The target is aldose 1-epimerase from Spiroplasma.

Target sequence: MYILKNDNLEAQISKNPFELISLKKSGKEYVYQQDSTWKKSWPICFPITGKLINDQYQLADKTYHMTGHGFFRAITDWVVVTQTTDMLVVKYVATKTFYEQYPFTFKLEVTYQLVGTELINKVKITNLDSEPLPYNFGWHPAFICDDHLGKIIFDQPQTVTHIPGGSFLGTAMTTEIKNEIELDEYDFTTGQCYALLNQTTEQVLIVDPTRVVRLTTKGYPNVLIWKCQNDAKYICVEPWDGHQDDINYATTPFDQKPWINHLAPHVTKEYVLQVELKK

Starting minibinder sequence: MSEKKKKKLRNLKHKMEFAAKQIKEKAEHVEEELKINGANSSIAIKIALEQIIQMAKRLKELWEEYQEVK

Co-folded model of the target and the binder:
């Protein structure tokens, strides 16, 4: 267990799986404390966001298999680079462990840092190969939120897409234009999620009677909103650089799918998530 | 309590309306896909049919819950 602390905040990061599991302000918890409904708190999605059709992809002449959100959470051999009272930096250099799923060489560096009343969470992805690295990346944090009075407030109007459970893009989906989402108005029972696709917010607020969390969303093409069931007292708000698979591209090679990013050889891409506990 | 009950009934109605709208839109998509690709349609129709069945079961559950609350 890693423990980070400053004057305002305390964070706990599990070593196995490597994951942030607690973020407190003045003794008050803001992160979903895993119950039987969902056994995660703050997963990171890499090298895919969401699911692939048939849990597989094509690259060159070969089929590869990968389950939803990829293998980030399965990484167990993180090396500590920096550990202070309020900062943790770890790194992972790809070995052959995941090569059967994803035949690329890369480095990941993960930062957790407490600054005032904010958590700054960073991931750096470095392509260690001589070929472009095809990937997606996303954050999947779960925040404690009242199931009846909880809201997610957008800093400008957004199109909300209703994505049925087990669905992929490229099919007809209900949309609506909203300035906010009141959780009690939406049904999560069948694995449905609600997505801001091609979204334009710079930040969103996660609000209930006792908590206000500000989450930066600037620079992420998509934000997904999900929980396991209607009476769950948490909500995931998920900034993604990517989305799930699309039926119009089911047989398209992975590196040719339009939403898949390409990181040039030896280039580093940085993703930052800023989380402010305002109330 | 009547304010809380009113909100619950409104939210159930809202969820039913969205479930029904999703079923309609998926059925229209299946109709169009069959027209374009005929018998060669495959994964798009399969996914849409699975979603129609899923949402129809859910719509029935929501309707039953509404009857119990009202």
């Amino acid at each position: 267990m890693y423990i980070l602390k400053n004057d305002n905040l305390e964070a706990q990061i599990s070593k196995n799986p490597f994951e942030l599991i607690s973020l407190k302000k003045s003794g008050k918890e803001y992160v979903y404390q895993q119950d039987s409904t969902w056994k995660k708190s703050w997963p990171i999605c890499f090298p895919i966001t969401g699911k692939l059709i048939n849990d597989q992809y094509q690259l060159a002449d070969k089929t590869y298999h990968m389950t939803g959100h990829g293998f980030f959470r399965a990484i167990t051999d993180w090396v500590v680079v920096t550990q202070t009272t309020d900062m943790l930096v770890v790194k992972y250099v790809a070995t052959k462990t995941f090569y059967e799923q994803y035949p690329f060489t890369f480095k990941l560096e993960v930062t957790y840092q407490l600054v005032g009343t904010e958590l700054i969470n960073k991931v750096k992805i470095t392509n260690l190969d001589s070929e472009p690295l095809p990937y997606n990346f996303g954050w999947h944090p779960a925040f404690i939120c009242d199931d009846h009075l909880g809201k997610i407030i957008f800093d400008q109007p957004q199109t909300v897409t209703h994505i049925p459970g087990g669905s992929f893009l490229g099919t007809a989906m209900t949309t609506e234009i909203k300035n906010e989402i009141e959780l009690d108005e939406y049904d999560f029972t069948t694995g449905q999620c609600y997505a801001l696709l091609n979204q334009t917010t710079e930040q969103v607020l996660i609000v209930d009677p006792t908590r206000v969390v500000r989450l930066t969303t600037k620079g992420y093409p998509n934000v997904l909103i999900w929980k396991c069931q209607n009476d769950a007292k948490y909500i995931c708000v998920e900034p993604w650089d990517g989305h799930q698979d699309d039926i119009n591209y089911a047989t398209t090679p992975f590196d040719q799918k339009p939403w898949i990013n390409h990181l040039a050889p030896h280039v580093t891409k940085e993703y930052v998530l800023q989380v402010e506990l305002k109330k | 309590m009547s304010e809380k009950k009113k909100k619950k009934l409104r939210n159930l109605k809202h969820k039913m309306e969205f479930a029904a709208k999703q079923i309609k839109e998926k059925a229209e998509h299946v109709e169009e896909e069959l027209k374009i690709n005929g018998a060669n349609s495959s994964i798009a129709i399969k996914i849409a049919l699975e979603q129609i069945i899923q949402m129809a079961k859910r719509l029935k559950e929501l309707w039953e819950e509404y009857q119990e609350v009202k």

All structures and outcomes here are computed, with each variant judged by how its predicted interface scores and none measured in an assay.

The first variant, Q54E/M55F, alters the binder's second helix. Q54 hydrogen-bonds to the backbone of target G165 and rests on target T190, while M55 lies against target Q192. Predicted affinity decreases sharply, and the starting design remains the current lead. E54 only grazes T190 and loses the backbone bond, while F55 contacts Q192 and target P164. A new charge or a rigid ring may fit these uncharged residues poorly, but the pair does not reveal which.

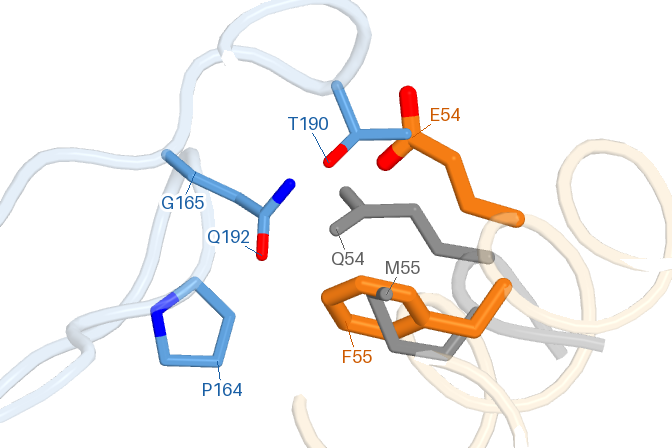
Q54E/M55F beside target P164, G165, T190 and Q192, with old side chains in gray, new ones in orange and target residues in blue. These views use one predicted model apiece and draw its polar contacts as dashes; the description keeps to bonds found in a majority of the models.

H14R/Q22I changes the first helix, where H14 leans on target E185 and Q22 brushes target H162, P164 and T174. This variant is superior by the score and becomes the current lead. R14 forms a salt bridge with target E176, hydrogen-bonds to the E185 backbone and to target Y186, and lies along both residues. I22 settles against H162 and T174. Arginine's reach and multiple hydrogen-bond donors probably outweigh its proximity to the positive target K178, although the added nonpolar contact from isoleucine may share the credit.

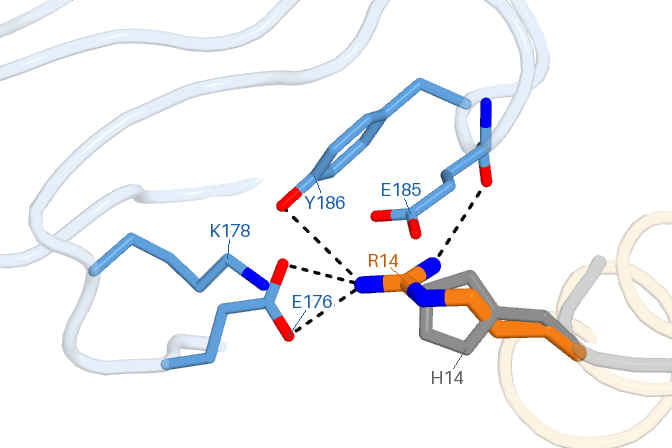
H14R with target E176, K178, E185 and Y186.

In K26L/I43V, the lysine being replaced hydrogen-bonds to the backbone of target A172, and the isoleucine lightly touches target I53 and A250. Predicted affinity increases, so both substitutions join H14R/Q22I in the current lead. L26 rests against target T171, while V43 stays as marginal as its predecessor. Nearby, binder I22 shifts from target H162 to P164, binder E25 gains contact with A172, and binder H29 reaches target I247. Leucine plausibly seats the helix more snugly on this loop, though its effect is not separated from that of valine.

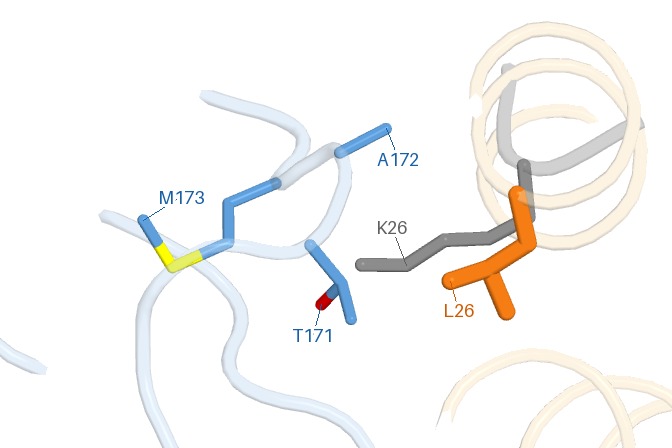
K26L with target T171, A172 and M173.

K15F/Q54M removes two hydrogen-bonding side chains. Binder K15 bonds to the backbone of target D184 and runs along E185, Y186 and D187; binder Q54 now contacts target T190 and bonds to its backbone. Predicted affinity is essentially unchanged, and the current lead stands. F15 covers the same three residues, M54 lies against T190 and target G165, and binder K7 gains a salt bridge to D184. These contacts may compensate for the lost hydrogen bonds, neither of which appears indispensable.

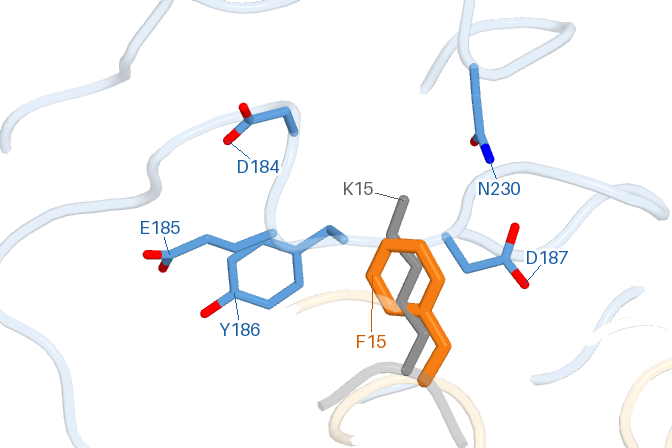
K15F with target D184, E185, Y186, D187 and N230.

Next comes F18W/I22L, at a phenylalanine that sits on target H162, T174 and E176 and an isoleucine that touches target P164. The pair is expected to reduce affinity and is not kept. L22 preserves the proline contact. W18 extends to target Y186 and Y194 but leaves T174, and binder E25 comes away from target A172. The larger ring may disturb the seating of the helix, although leucine could also contribute.

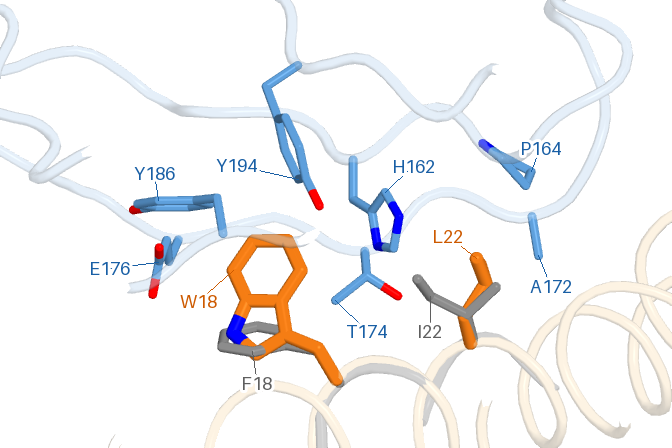
F18W/I22L with target H162, P164, A172, T174, E176, Y186 and Y194.

F18W/A44Q combines the same replacement of the ring over target H162, T174 and E176 with a change at binder A44, which touches target I247. By the score, the variant is inferior to the current lead. W18 keeps all three partners and adds target Y186 and Y194, and Q44 hydrogen-bonds to the I247 backbone, but binder L26 loses target T171. As the shared substitution in two declines, tryptophan is the likelier cause despite its wider contact.

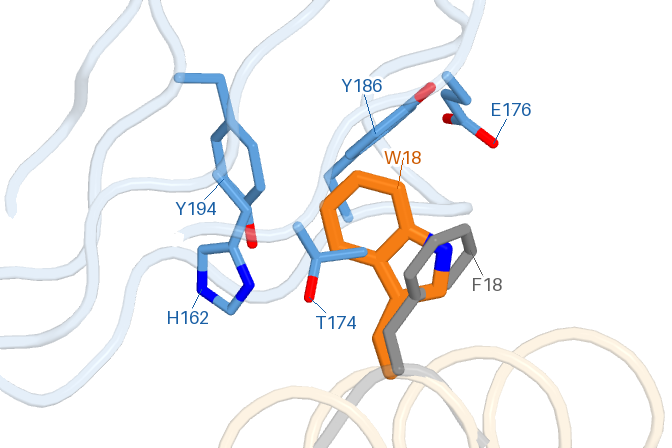
F18W with target H162, T174, E176, Y186 and Y194.

N40Q/Q51E pairs a binder loop position that makes no persistent contact with one in the second helix, where Q51 touches target P164 and hydrogen-bonds to target T171 and the G165 backbone. The score hardly moves, leaving the current lead in place. Q40 also stays clear of the target. E51 retains P164 and the bond to T171, whose hydroxyl can donate to a carboxylate, but loses the G165 bond. The retained contacts seem sufficient.

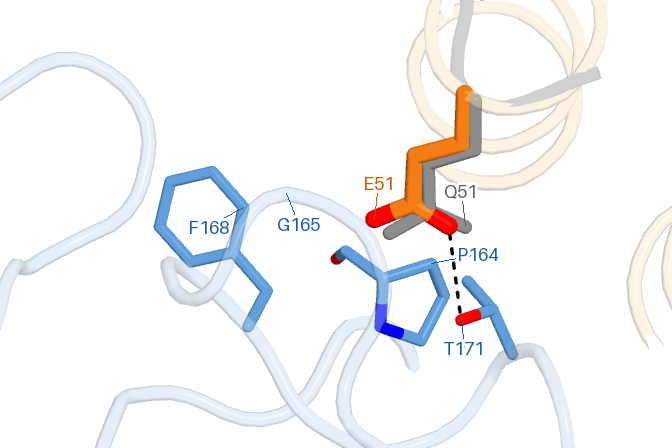
Q51E with target P164, G165, F168 and T171.

With N40Q/A44Q, the same noncontacting loop asparagine changes alongside the alanine beside target I247. Predicted affinity holds about level, and neither substitution is adopted. Q40 again finds no partner, while Q44 touches I247 and bonds to its backbone without evident benefit. This tolerance of glutamine strengthens the inference that tryptophan caused the decline in F18W/A44Q.

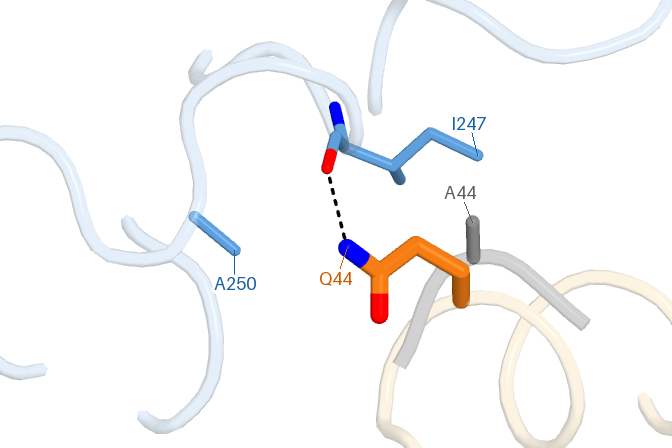
A44Q with target I247 and A250.

L26Q/A44I replaces the leucine on target T171 and the alanine on target I247. A decrease in predicted affinity follows, so the current lead is retained. I44 still meets I247, but Q26 has no lasting contact. Binder I47, Q51 and M55 also lose their respective contacts with target I247, T171 and P164. Removing leucine's nonpolar surface may loosen this region, though crowding by the branched I44 is also possible.

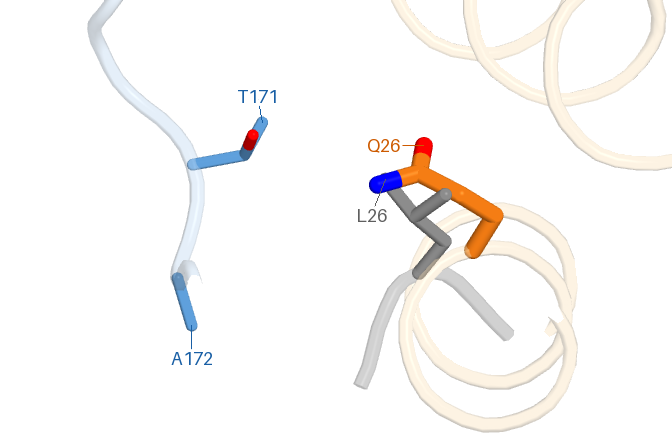
L26Q with target T171 and A172.

K7R/N40Q exchanges a lysine that forms a salt bridge with target E182, together with the loop asparagine that lies away from the target. The variant scores on a par with the current lead and does not replace it. R7 pairs with target D184 instead, and Q40 remains unengaged. One salt bridge apparently stands in for another, and binder Q54 loses its hold on target T190 at no clear net cost.

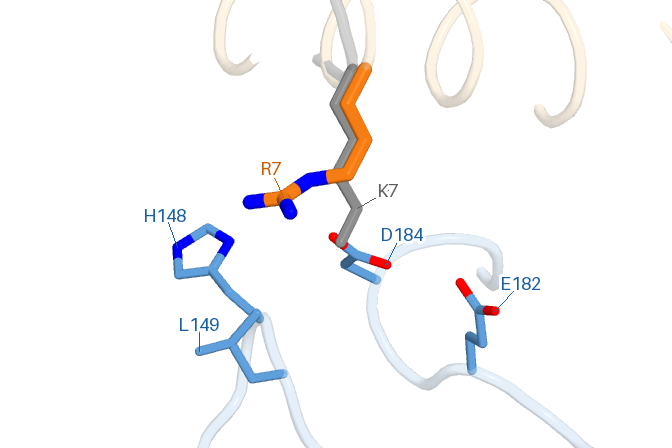
K7R with target H148, L149, E182 and D184.

E25N/L62E involves both helices. Binder E25 lies against target A172 and T174, hydrogen-bonding to the threonine's side chain and backbone, whereas binder L62 just reaches target D187. These substitutions are expected to reduce affinity greatly and are discarded. The shorter N25 only skims target A172, M173 and T174, and E62 puts a negative charge near D187. Lost reach and electrostatic repulsion are both plausible causes.

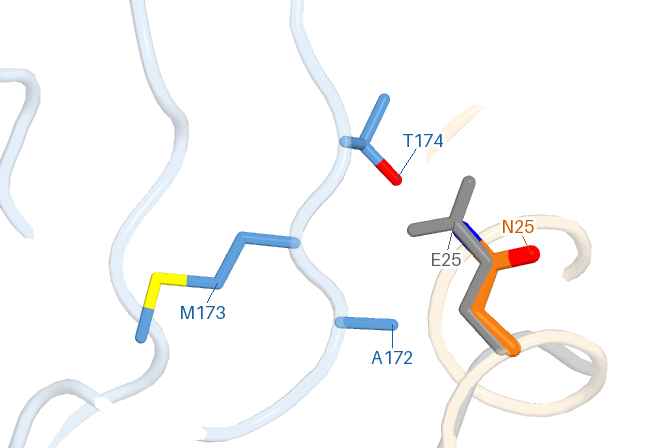
E25N with target A172, M173 and T174.

I22S/I47H substitutes two binder isoleucines, I22 against target P164 and I47 among target I53, F168 and I247. The result is far inferior by the score, and the current lead stays. S22 hydrogen-bonds to target H162 but gives up the proline; H47 keeps F168 and I247 but loses I53. Polar side chains are probably poor partners for these hydrophobic surfaces, though the loss cannot be divided between the two positions.

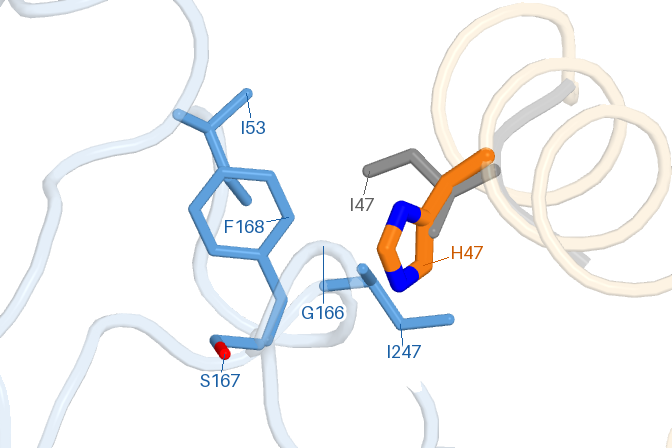
I47H with target I53, G166, S167, F168 and I247.

R14K/F18Y makes two conservative changes, at the arginine that engages target E176, E185 and Y186 and the phenylalanine on target H162, T174 and E176. Predicted affinity falls steeply, and neither is carried forward. K14 forms a salt bridge with E185 but loses E176 and Y186 while remaining near target K178. Y18 hydrogen-bonds to E176 and leaves H162. Lysine's single amino group probably cannot reproduce the arginine network, and the tyrosine hydroxyl may pull its ring out of position.

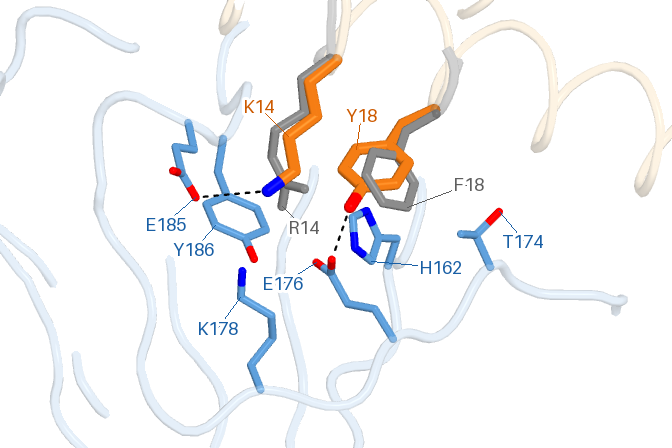
R14K/F18Y with target H162, T174, E176, K178, E185 and Y186.

In F18W/K21Q, both original binder residues touch target T174, and F18 also meets H162 and E176. This combination is inferior by the score, so the current lead is unchanged. W18 adds a hydrogen bond to H162 and again reaches target Y186 and Y194, but Q21 nearly loses T174 and binder R14 no longer lies against target E185. Tryptophan accompanies a decline with each partner substitution, suggesting that its bulk disturbs neighboring contacts.

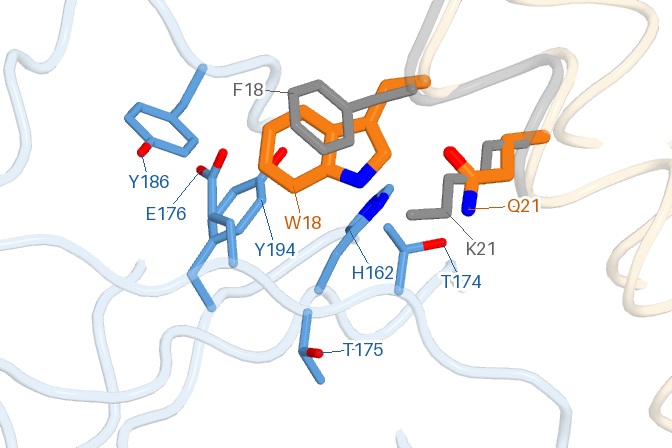
F18W/K21Q with target H162, T174, T175, E176, Y186 and Y194.

L26F/R58K alters the leucine on target T171 and an arginine that forms a salt bridge with target D187 and a hydrogen bond with target T189. Predicted affinity decreases by a wide margin, and the variant is set aside. K58 keeps both polar interactions, and F26 touches target P164 as well as T171. However, binder E25 and Q51 each lose a hydrogen bond, to target T174 and T171 respectively. The larger ring may wedge this loop away, although a cost from lysine cannot be excluded.

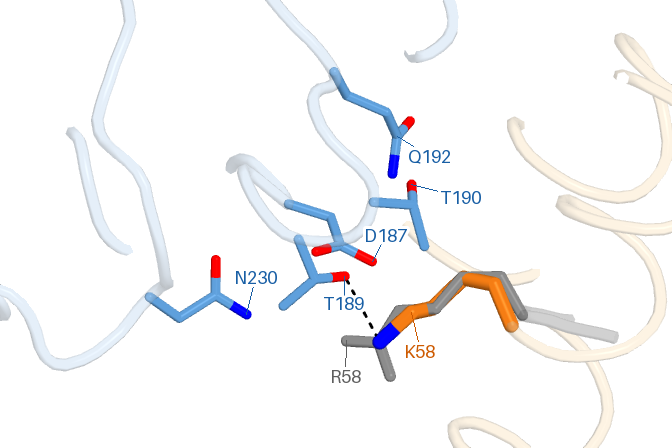
R58K with target D187, T189, T190, Q192 and N230.

I22M/H29Y changes the isoleucine on target P164 and a histidine that contacts target T171 and I247. No appreciable change in affinity is predicted, and the current lead is kept. M22 spans P164 and target H162, while Y29 keeps both of histidine's partners. A flexible hydrophobic chain and another aromatic ring seem to fill the same roles as the residues they replace.

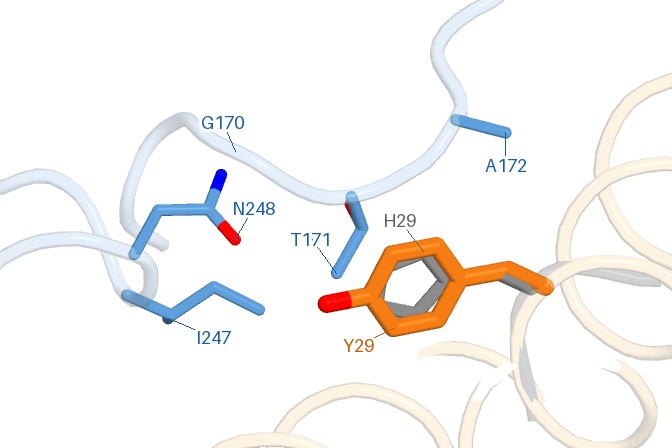
H29Y with target G170, T171, A172, I247 and N248.

R14K/R58K shortens two binder arginines, one bound to target E176, E185 and Y186, the other to target D187 and T189. The pair is expected to reduce affinity and is not adopted. K58 retains its salt bridge and hydrogen bond, whereas K14 again exchanges a network for a salt bridge to E185, making position 14 the likelier source. The decline is smaller than for R14K/F18Y or L26F/R58K, which suggests that F18Y and L26F carry costs of their own.

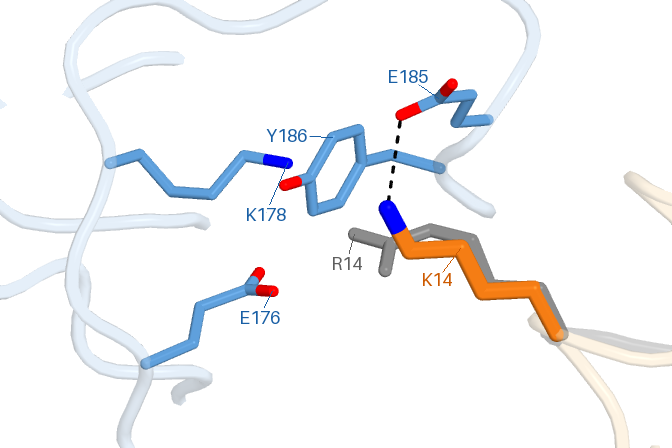
R14K with target E176, K178, E185 and Y186.

The best design overall is therefore H14R/Q22I/K26L/I43V, which is far superior to the starting design by the score and has a confidently predicted interface.

Final sequence: MSEKKKKKLRNLKRKMEFAAKIIKELAEHVEEELKINGANSSVAIKIALEQIIQMAKRLKELWEEYQEVK

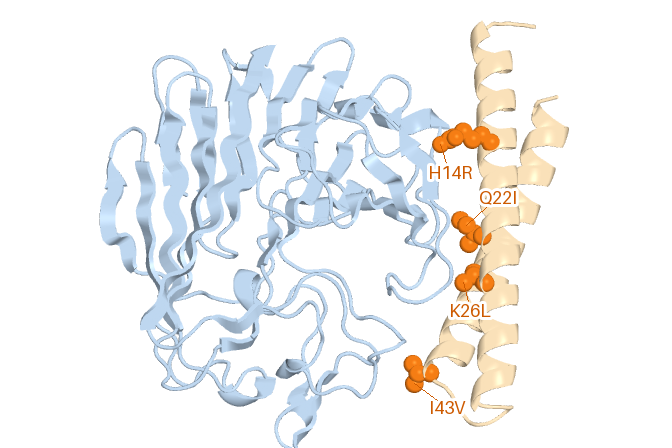
The final complex, with the target in pale blue, the binder in pale orange and side chains that differ from the start as orange spheres.

Against this target, the predictions favor positive side chains facing the acidic residues and moderately sized hydrophobic ones on the neighboring loops, although paired substitutions make each assignment an inference. On the first helix, they favor arginine at binder position 14 for target E176, E185 and Y186, and phenylalanine at 18 for target H162, T174 and E176. Isoleucine or methionine suits position 22 against target P164, glutamate suits 25 at target T174, and leucine suits 26 at target T171. On the second helix, they favor keeping isoleucine at 47 among target I53, F168 and I247, and arginine at 58 by target D187 and T189. Binder positions 7, 15, 29, 40, 44, 51 and 54 each accept an alternative without predicted gain. The predictions weigh against lysine at 14, larger rings at 18, polar replacements at 22, 26 or 47, an aromatic ring at 26, a shorter side chain at 25, a negative charge near target D187, and the Q54E/M55F pair.